The target is a SirA family protein from Micrococcales; the sequence may be one domain of it.

Target sequence: MTVDARGLRCPIPVVRLARHVQELAPGDEVVVLASDPAAQWDIPAWARMKGHVCSAAEVTHDPWEVRFVVTVVS

Starting binder, a nanobody numbered sequentially along its chain: QVQLVQSGGGLVQAGGSLRLSCAASVRIDSIDVLGWYRQAPGKQRELVADIDDEDDPYYADSGKGRFTISRDNAKNTVYLQMNRLKPEDTAVYYCHAEIYRGGPHEAWGQGTQVTVSS

Backbone model:
Amino acid sequence: MTVDARGLRCPIPVVRLARHVQELAPGDEVVVLASDPAAQWDIPAWARMKGHVCSAAEVTHDPWEVRFVVTVVS
Amino acid sequence: QVQLVQSGGGLVQAGGSLRLSCAASVRIDSIDVLGWYRQAPGKQRELVADIDDEDDPYYADSGKGRFTISRDNAKNTVYLQMNRLKPEDTAVYYCHAEIYRGGPHEAWGQGTQVTVSS
């Protein structure tokens, strides 16, 4: 499952991620893609607040984007 | 610290309508997501609806087509209009706010009972 939030300004990438996670079960994984630099901090912080597991940021350039894998815990 | 104060709710016959209100202690345009959850006895708290800072709503399947979320920035309030209520909508309804910037945090309202009689 992939949430493609590239081109969206924060907080919208987190909002989209959170809405999709509502439909997932514990143990499910979701890949999230974002291109707003604030998402580097907001996505892992949101996951921490909700008790989910969040991967390290995977950053690519030209164009700049970040990728996370979030594992639903509850 | 965001405080959320709820009003509305109560007892209504099946097929009836209620409007829930939730007033925030901060400007709601500074809150990233405002929404409503509900919890029936013996069940987990579940999302009903939320609305982002661009007025984009999201509805869980349980209320889709019957419930409408809206906000009024001038009154610092978010609303849930519930139409065509069913006995299975009986629950405690909680207002919810999430803020992501500046250290993410959330706040919950005090809860209001909605009871739908058959």

Every structure and binding effect described here is a computed prediction; nothing has been measured.

## Tyr100Asn

What happens to binding in the Tyr100Asn variant?

It likely goes down, and by a large margin, so the starting design remains the best so far. Tyr100 sits in the binder's CDR3 and packs on the target's Pro11, Val14 and Trp46. With Asn there, the model gives no pose that can be trusted. A plausible reason is that the small, polar Asn cannot replace the broad aromatic ring against this largely nonpolar patch.

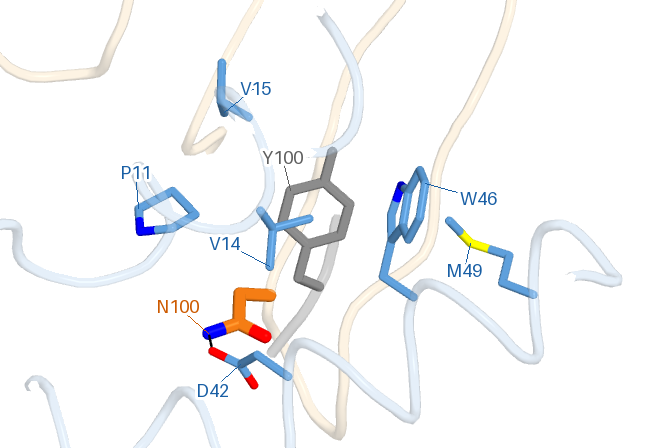
Close-up of Tyr100Asn, with the old side chain in gray, the new one in orange and target residues, including Pro11, Val14 and Trp46, in blue. These views use one predicted model apiece and draw its polar contacts as dashes; only those that persist from model to model count as bonds in the text.

## Glu54Val with Glu98Asn

Tell me what Glu54Val and Glu98Asn, made together, do to affinity for the target.

They are predicted to lower it, so the starting design is kept. Glu54, in CDR2, packs on the target's Ile12. Glu98, in CDR3, packs on Met49 and forms a salt bridge with Lys50. Neither new side chain can be placed reliably. Both replacements remove a negative charge, and losing the one that pairs with Lys50 may hurt, but this variant cannot separate the two effects.

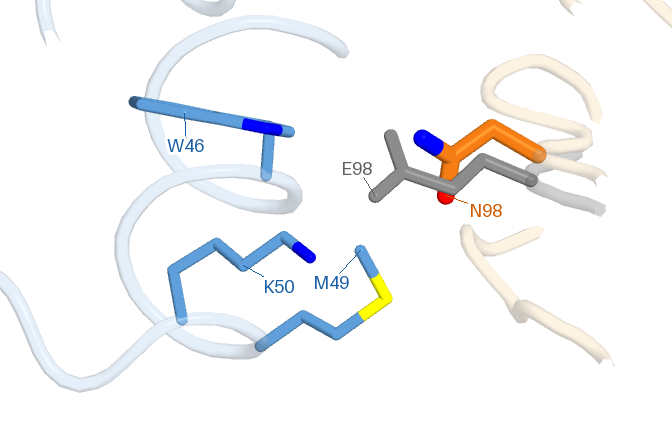
Close-up of Glu98Asn with the target's Trp46, Met49 and Lys50.

## Pro104Leu

For my report I need a short answer, if you would be so kind: what is the expected effect of Pro104Leu on binding?

It is expected to diminish binding, and the starting design stays in place. Pro104 lies in CDR3 and packs on the target's Ala45. Leu is also nonpolar, so a loss of greasy character does not account for the result. The variant's pose is too uncertain to show what Leu does instead, and the contacts leave the cause open.

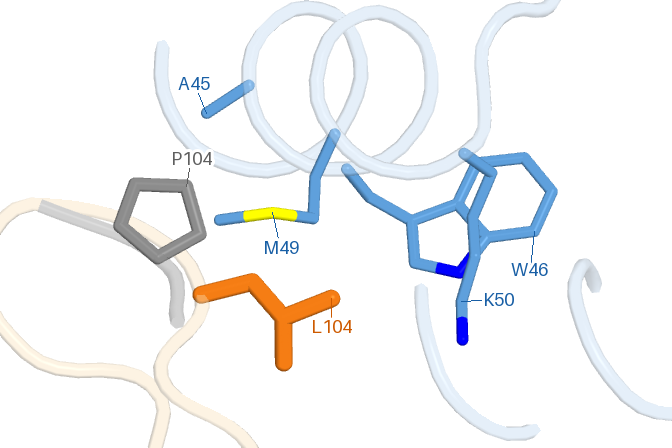
Close-up of Pro104Leu with the target's Ala45, Trp46, Met49 and Lys50.

## Asp32Val

What happens to binding in the Asp32Val variant?

It likely goes down, so the best design so far is still the starting one. Asp32, in CDR1, rests against the target's Pro11. The model does not settle on a dependable position for Val32. Val removes both the charge and the polarity of Asp, and the loss of polarity may be what matters here.

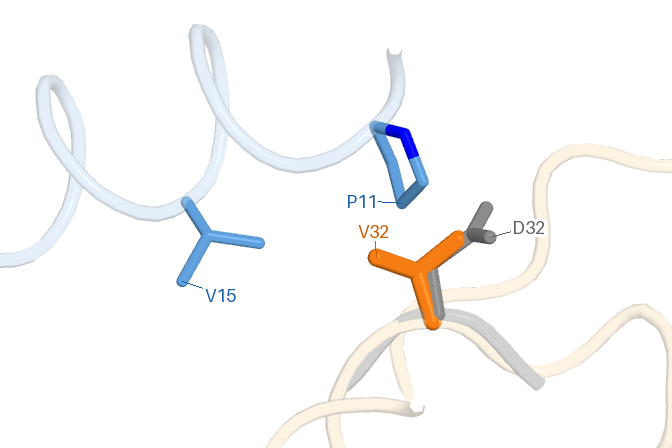
Close-up of Asp32Val, with the variant laid onto the earlier design's pose, beside the target's Pro11 and Val15.

## Pro57Glu with Pro104Leu

Tell me what Pro57Glu and Pro104Leu do together to affinity for the target.

The pair is predicted to lower it greatly, and the starting design is retained. Pro57, in CDR2, makes only slight contact with the target's Arg19, while Pro104 packs on Ala45. No reliable contacts can be read for either replacement. Pro104Leu alone, in the same background, gives a smaller predicted loss, which suggests that Pro57Glu adds harm. That is surprising for an acid near an arginine, and the contacts do not explain it.

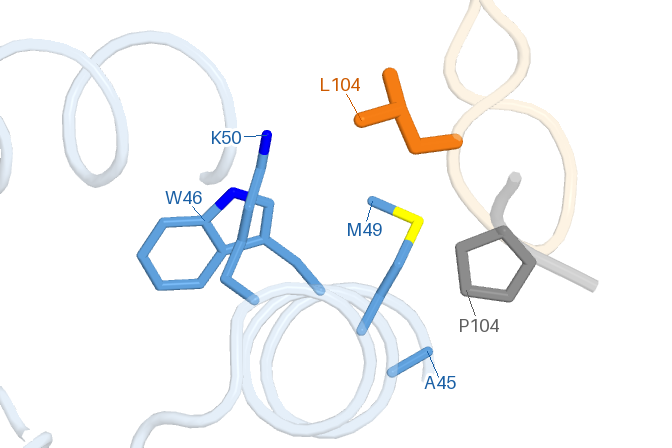
Close-up of Pro104Leu, from the variant that also carries Pro57Glu, with the target's Ala45, Trp46, Met49 and Lys50.

## Asp32Ala

For my report, and briefly if you can: what is the expected effect of Asp32Ala on binding?

It is expected to diminish binding, so the starting design carries on unchanged. The CDR1 residue Asp32 packs on the target's Pro11, and the modelled pose with Ala32 is not trustworthy. Ala, like Val at this position, is nonpolar. Both losses are consistent with a preference for a polar side chain here, though that remains an inference.

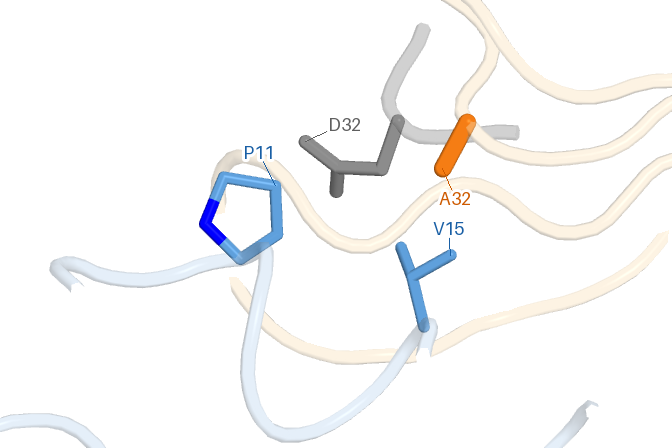
Close-up of Asp32Ala with the target's Pro11 and Val15.

## Glu106Phe

What happens to binding in the Glu106Phe variant?

It likely goes down, and the starting design is still the best so far. Glu106, in CDR3, forms a salt bridge with the target's Lys50. Phe carries no charge and cannot make that pairing, which may explain the loss. Where Phe106 would settle is unclear, because the model offers no firm pose.

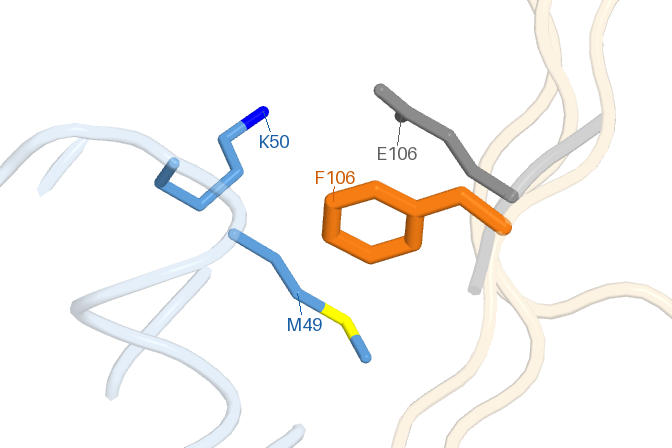
Close-up of Glu106Phe with the target's Met49 and Lys50.

## Asp32Asn

Tell me what Asp32Asn does to affinity for the target.

It is predicted to raise it, and this variant becomes the best design so far. In CDR1, Asp32 packed on the target's Pro11; Asn32 only grazes Val15. The binder also shifts on the target. Asp53 and Glu54 gain salt bridges with Arg19, while Val33, Tyr37 and Leu47 lose contacts with Val15 or Gln22. Asn keeps the polarity of Asp without its charge, which may suit this spot, but its own contacts are too weak to explain the gain.

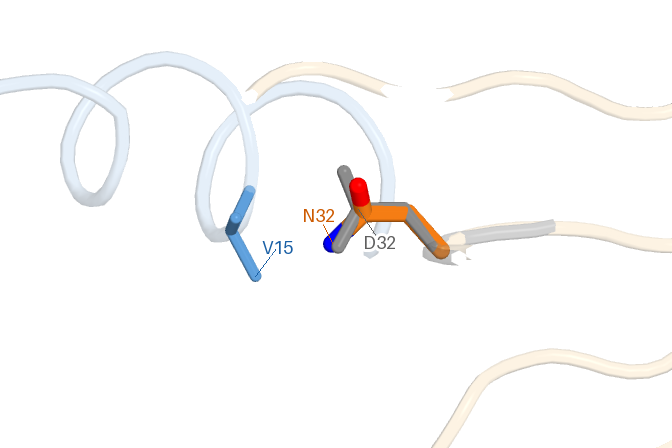
Close-up of Asp32Asn, with the old binder laid onto the new pose, beside the target's Val15.

## Val33Ile

A short answer for my report, please: what is the expected effect of Val33Ile on binding?

It is expected to enhance binding, and the replacement is carried forward. Val33, in CDR1, had no lasting contact with the target in the shifted pose. Ile33 lightly touches Ala18, Arg19 and Gln22, and its extra bulk may help it reach them. Around it, Asn32 now packs on Val15, Leu47 packs on Gln22 and Tyr37 hydrogen-bonds to Lys50. In exchange, Asp53 and Glu54 lose their salt bridges with Arg19.

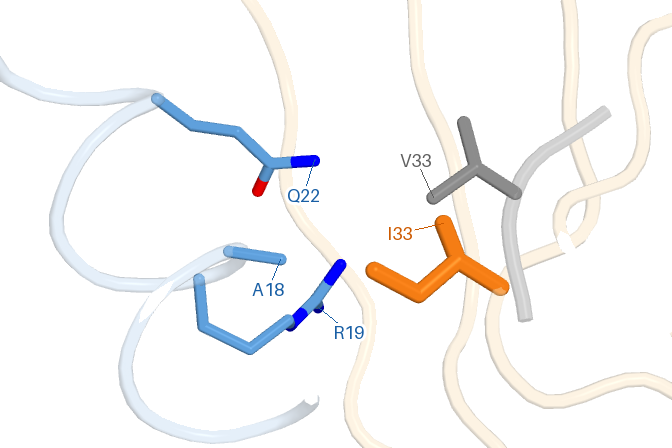
Close-up of Val33Ile with the target's Ala18, Arg19 and Gln22.

## Asp52Tyr

What happens to binding in the Asp52Tyr variant?

It likely goes down by a wide margin, so the best design so far keeps Asp52. This CDR2 residue packs on the target's Arg19 and forms a salt bridge with it. Tyr52 packs on Val15 and Arg19 but cannot supply the negative charge, a likely reason for the loss. Asp56 does gain a salt bridge with Arg19, though evidently not enough to compensate, and the hydrogen bond from Tyr37 to Lys50 disappears.

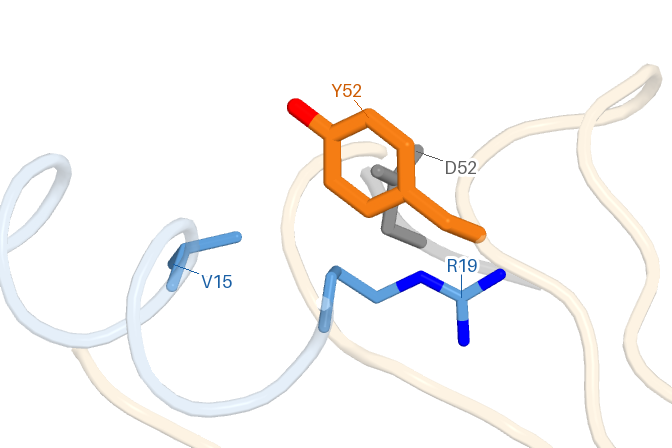
Close-up of Asp52Tyr with the target's Val15 and Arg19.

## Tyr100His

Tell me what Tyr100His does to affinity for the target.

It is predicted to lower it greatly, and Tyr100 stays. In the best design so far, this CDR3 side chain packs on the target's Pro11, Val14, Val15 and Trp46, and also hydrogen-bonds to Trp46. His100 has no dependable pose. His is aromatic too, but smaller and more polar than Tyr, so it may cover this surface less well.

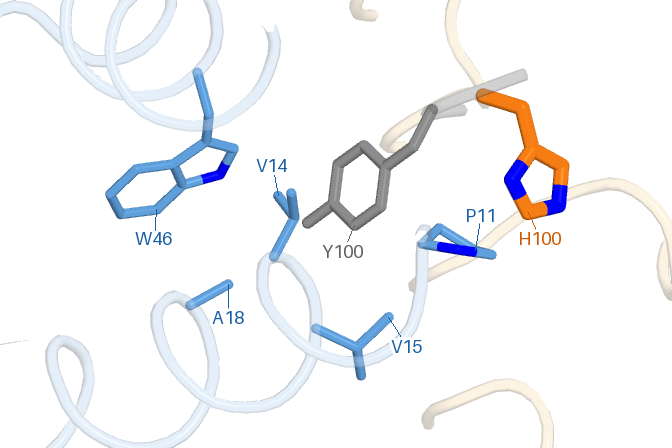
Close-up of Tyr100His, with the variant laid onto the earlier design's pose, beside target residues including Pro11, Val14, Val15 and Trp46.

## Ile33Leu with Tyr100Arg

If you would be so kind, what is the expected effect of Ile33Leu and Tyr100Arg together on binding?

They are expected to diminish binding severely, so neither is kept. In CDR1, Leu33 packs on the target's Arg19, where Ile33 made only light contacts. In CDR3, Arg100 has no lasting contact at all, and the binder adopts a different pose. Swapping the aromatic ring for a charged chain may remove the anchor on the nonpolar patch, although the variant does not isolate either replacement.

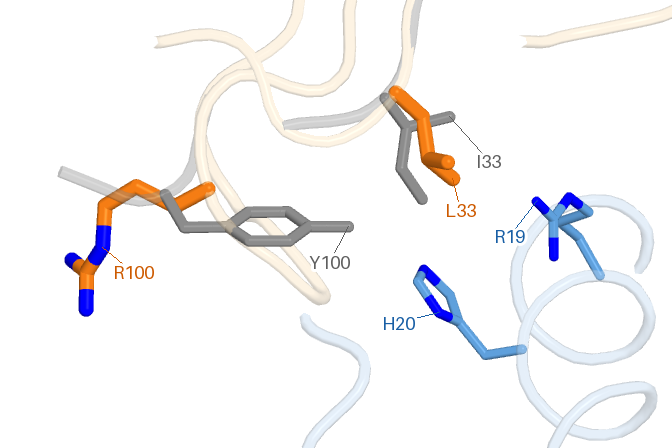
Close-up of Tyr100Arg and Ile33Leu, with the old binder laid onto the new pose, beside the target's Arg19 and His20.

## Tyr100Asn, with Asn32 and Ile33 in place

What happens to binding in the Tyr100Asn variant now that the background has changed?

It likely goes down, again by a large margin, and the best design so far is unchanged. Tyr100 still packs on the target's Pro11, Val14, Val15 and Trp46 and hydrogen-bonds to Trp46. The pose with Asn100 is again unreliable. The same explanation fits: Asn is probably too small and too polar to stand in for the ring.

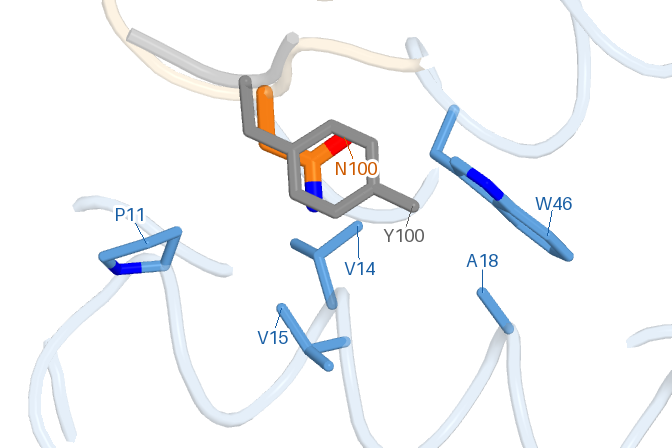
Close-up of Tyr100Asn, with the variant laid onto the earlier design's pose, beside target residues including Pro11, Val14, Val15 and Trp46.

## Glu98Thr with Gly103Tyr

Tell me what Glu98Thr and Gly103Tyr, both in CDR3, do to affinity for the target.

Together they are predicted to lower it greatly, so both are dropped. Glu98 packs on the target's Met49 and Lys50, hydrogen-bonds to Trp46 and forms a salt bridge with Lys50. Gly103 only brushes Asp42. The model places neither new side chain with confidence. Thr cannot keep the charge pairing with Lys50, which may contribute, but the bulky Tyr103 could be equally to blame.

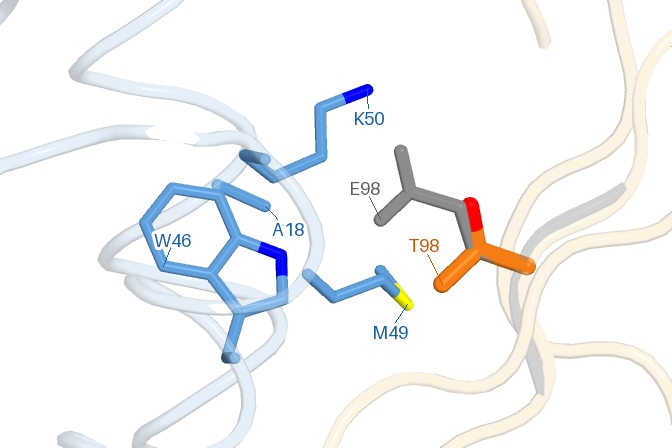
Close-up of Glu98Thr, with the variant laid onto the earlier design's pose, beside the target's Ala18, Trp46, Met49 and Lys50.

## Tyr58Phe with Pro104Ile

In a sentence or two for my report: what is the expected effect of Tyr58Phe and Pro104Ile on binding?

The pair is expected to enhance binding, and both replacements join the best design so far. In CDR2, Tyr58 packed on the target's Gln22 and hydrogen-bonded to its backbone; Phe58 gives up that bond and packs on Gln22 and Glu23. In CDR3, Pro104 packed on Asp42, Ala45 and Trp46; Ile104 keeps these and adds Val14 and Met49. The wider nonpolar contact may drive the gain, but the two effects are not separated.

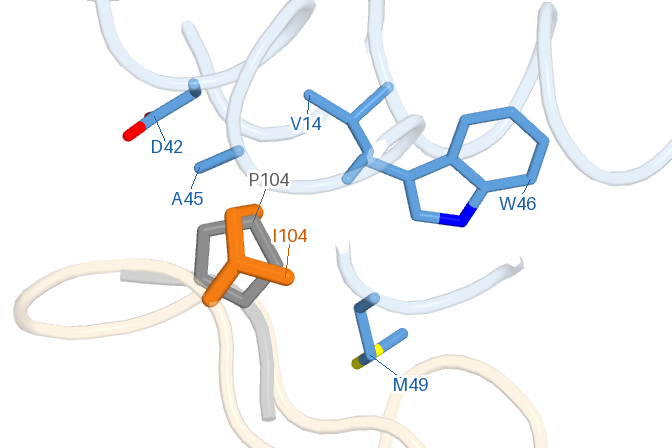
Close-up of Pro104Ile with the target's Val14, Asp42, Ala45, Trp46 and Met49.

## Asp50Ser with Asp53Ser

What happens to binding in the variant with Asp50Ser and Asp53Ser?

It likely stays put, and the best design so far is kept as it was. Both residues are in CDR2. Ser50 loses the salt bridge with the target's Arg19 but keeps the hydrogen bond to Gln22. Asp53 only skimmed Val15, and Ser53 has no steady contact. Asp56 picks up a salt bridge with Arg19, which may offset the one lost at position 50.

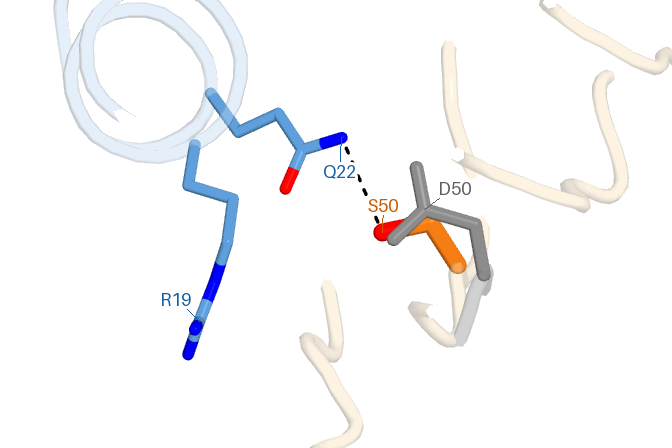
Close-up of Asp50Ser with the target's Arg19 and Gln22.

## Asp52Tyr, with Phe58 and Ile104 in place

Tell me what Asp52Tyr does to affinity for the target in this newer background.

It is predicted to lower it greatly, so Asp52 remains. Tyr52 packs on the target's Ala18 and Arg19 and hydrogen-bonds to Gln22 and to the backbone of Ala18. Even so, the salt bridges from Asp52 and Asp50 to Arg19 are gone, with only Asp56 gaining one. As before, the missing negative charge is a likely reason.

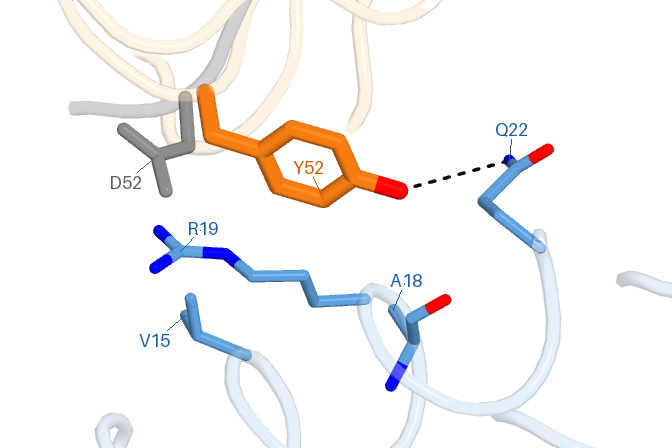
Close-up of Asp52Tyr with the target's Val15, Ala18, Arg19 and Gln22.

## Ile33Val with Ile104Val

One more short answer, if you please: what is the expected effect of Ile33Val and Ile104Val together on binding?

They are expected to diminish binding greatly, and neither is adopted. In CDR1, Val33 only grazes the target's Val15. In CDR3, Val104 still packs on Ala45, Trp46 and Met49 but loses Val14 and Asp42. Both replacements shorten a nonpolar side chain, which may weaken the fit, though their shares of the loss cannot be told apart.

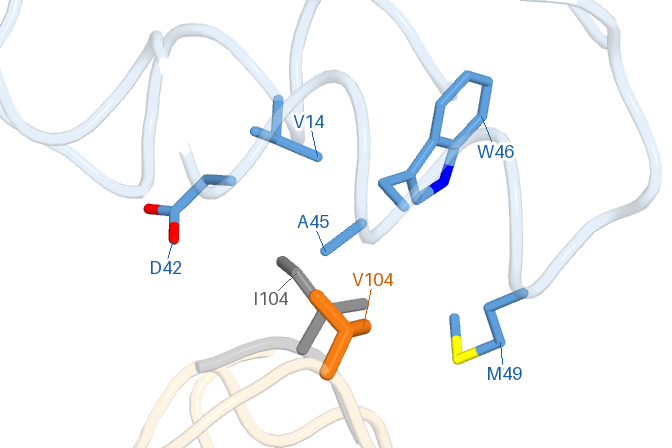
Close-up of Ile104Val with the target's Val14, Asp42, Ala45, Trp46 and Met49.

## The design that comes out ahead

Which design is best overall?

It is the one carrying Asp32Asn, Val33Ile, Tyr58Phe and Pro104Ile, predicted to bind far better than the start, with a confidently modelled interface.

Final binder sequence: QVQLVQSGGGLVQAGGSLRLSCAASVRIDSINILGWYRQAPGKQRELVADIDDEDDPFYADSGKGRFTISRDNAKNTVYLQMNRLKPEDTAVYYCHAEIYRGGIHEAWGQGTQVTVSS

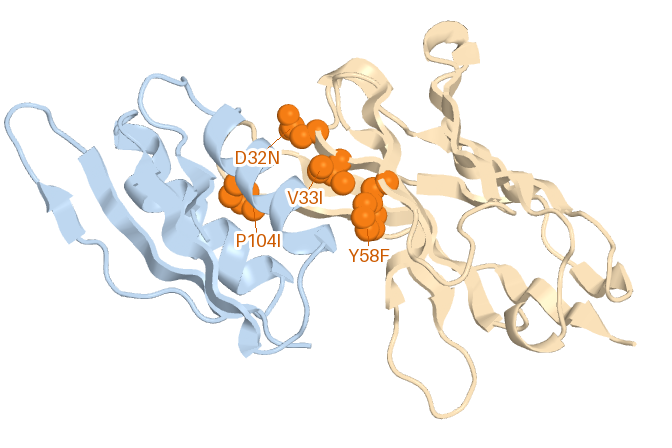
The whole final complex, with the target in pale blue, the binder in pale orange and the side chains that differ from the start as orange spheres.

## What this target wants from a binder

Which positions carry the interface, and what does each need?

The predictions most clearly favor Tyr100 against the target's Pro11, Val14, Val15 and Trp46. Asn and His both bring large predicted losses, as does Arg alongside Ile33Leu. Nearby, position 104 favors Ile, though it was tested with Tyr58Phe; Leu does worse than Pro in the starting background, so being nonpolar is not enough.

What suits the target's positive charges? Asp52 appears important beside Arg19, since Tyr brings a large predicted loss there in two backgrounds. Asp50 and Asp53 look more replaceable, at least by Ser and together. Near Lys50, the predictions favor keeping Glu98 and Glu106. The evidence at 98 comes only from paired replacements, and in the final model Glu106 packs on Met49 instead of pairing with Lys50.

And in CDR1? Asn32 is favored over Asp, which in turn is favored over Val and Ala, and Ile33 is favored over Val.

What is best avoided? The predictions speak against small or polar substitutes for Tyr100, loss of the acid at 52, nonpolar side chains at 32 and, more tentatively, Glu at 57.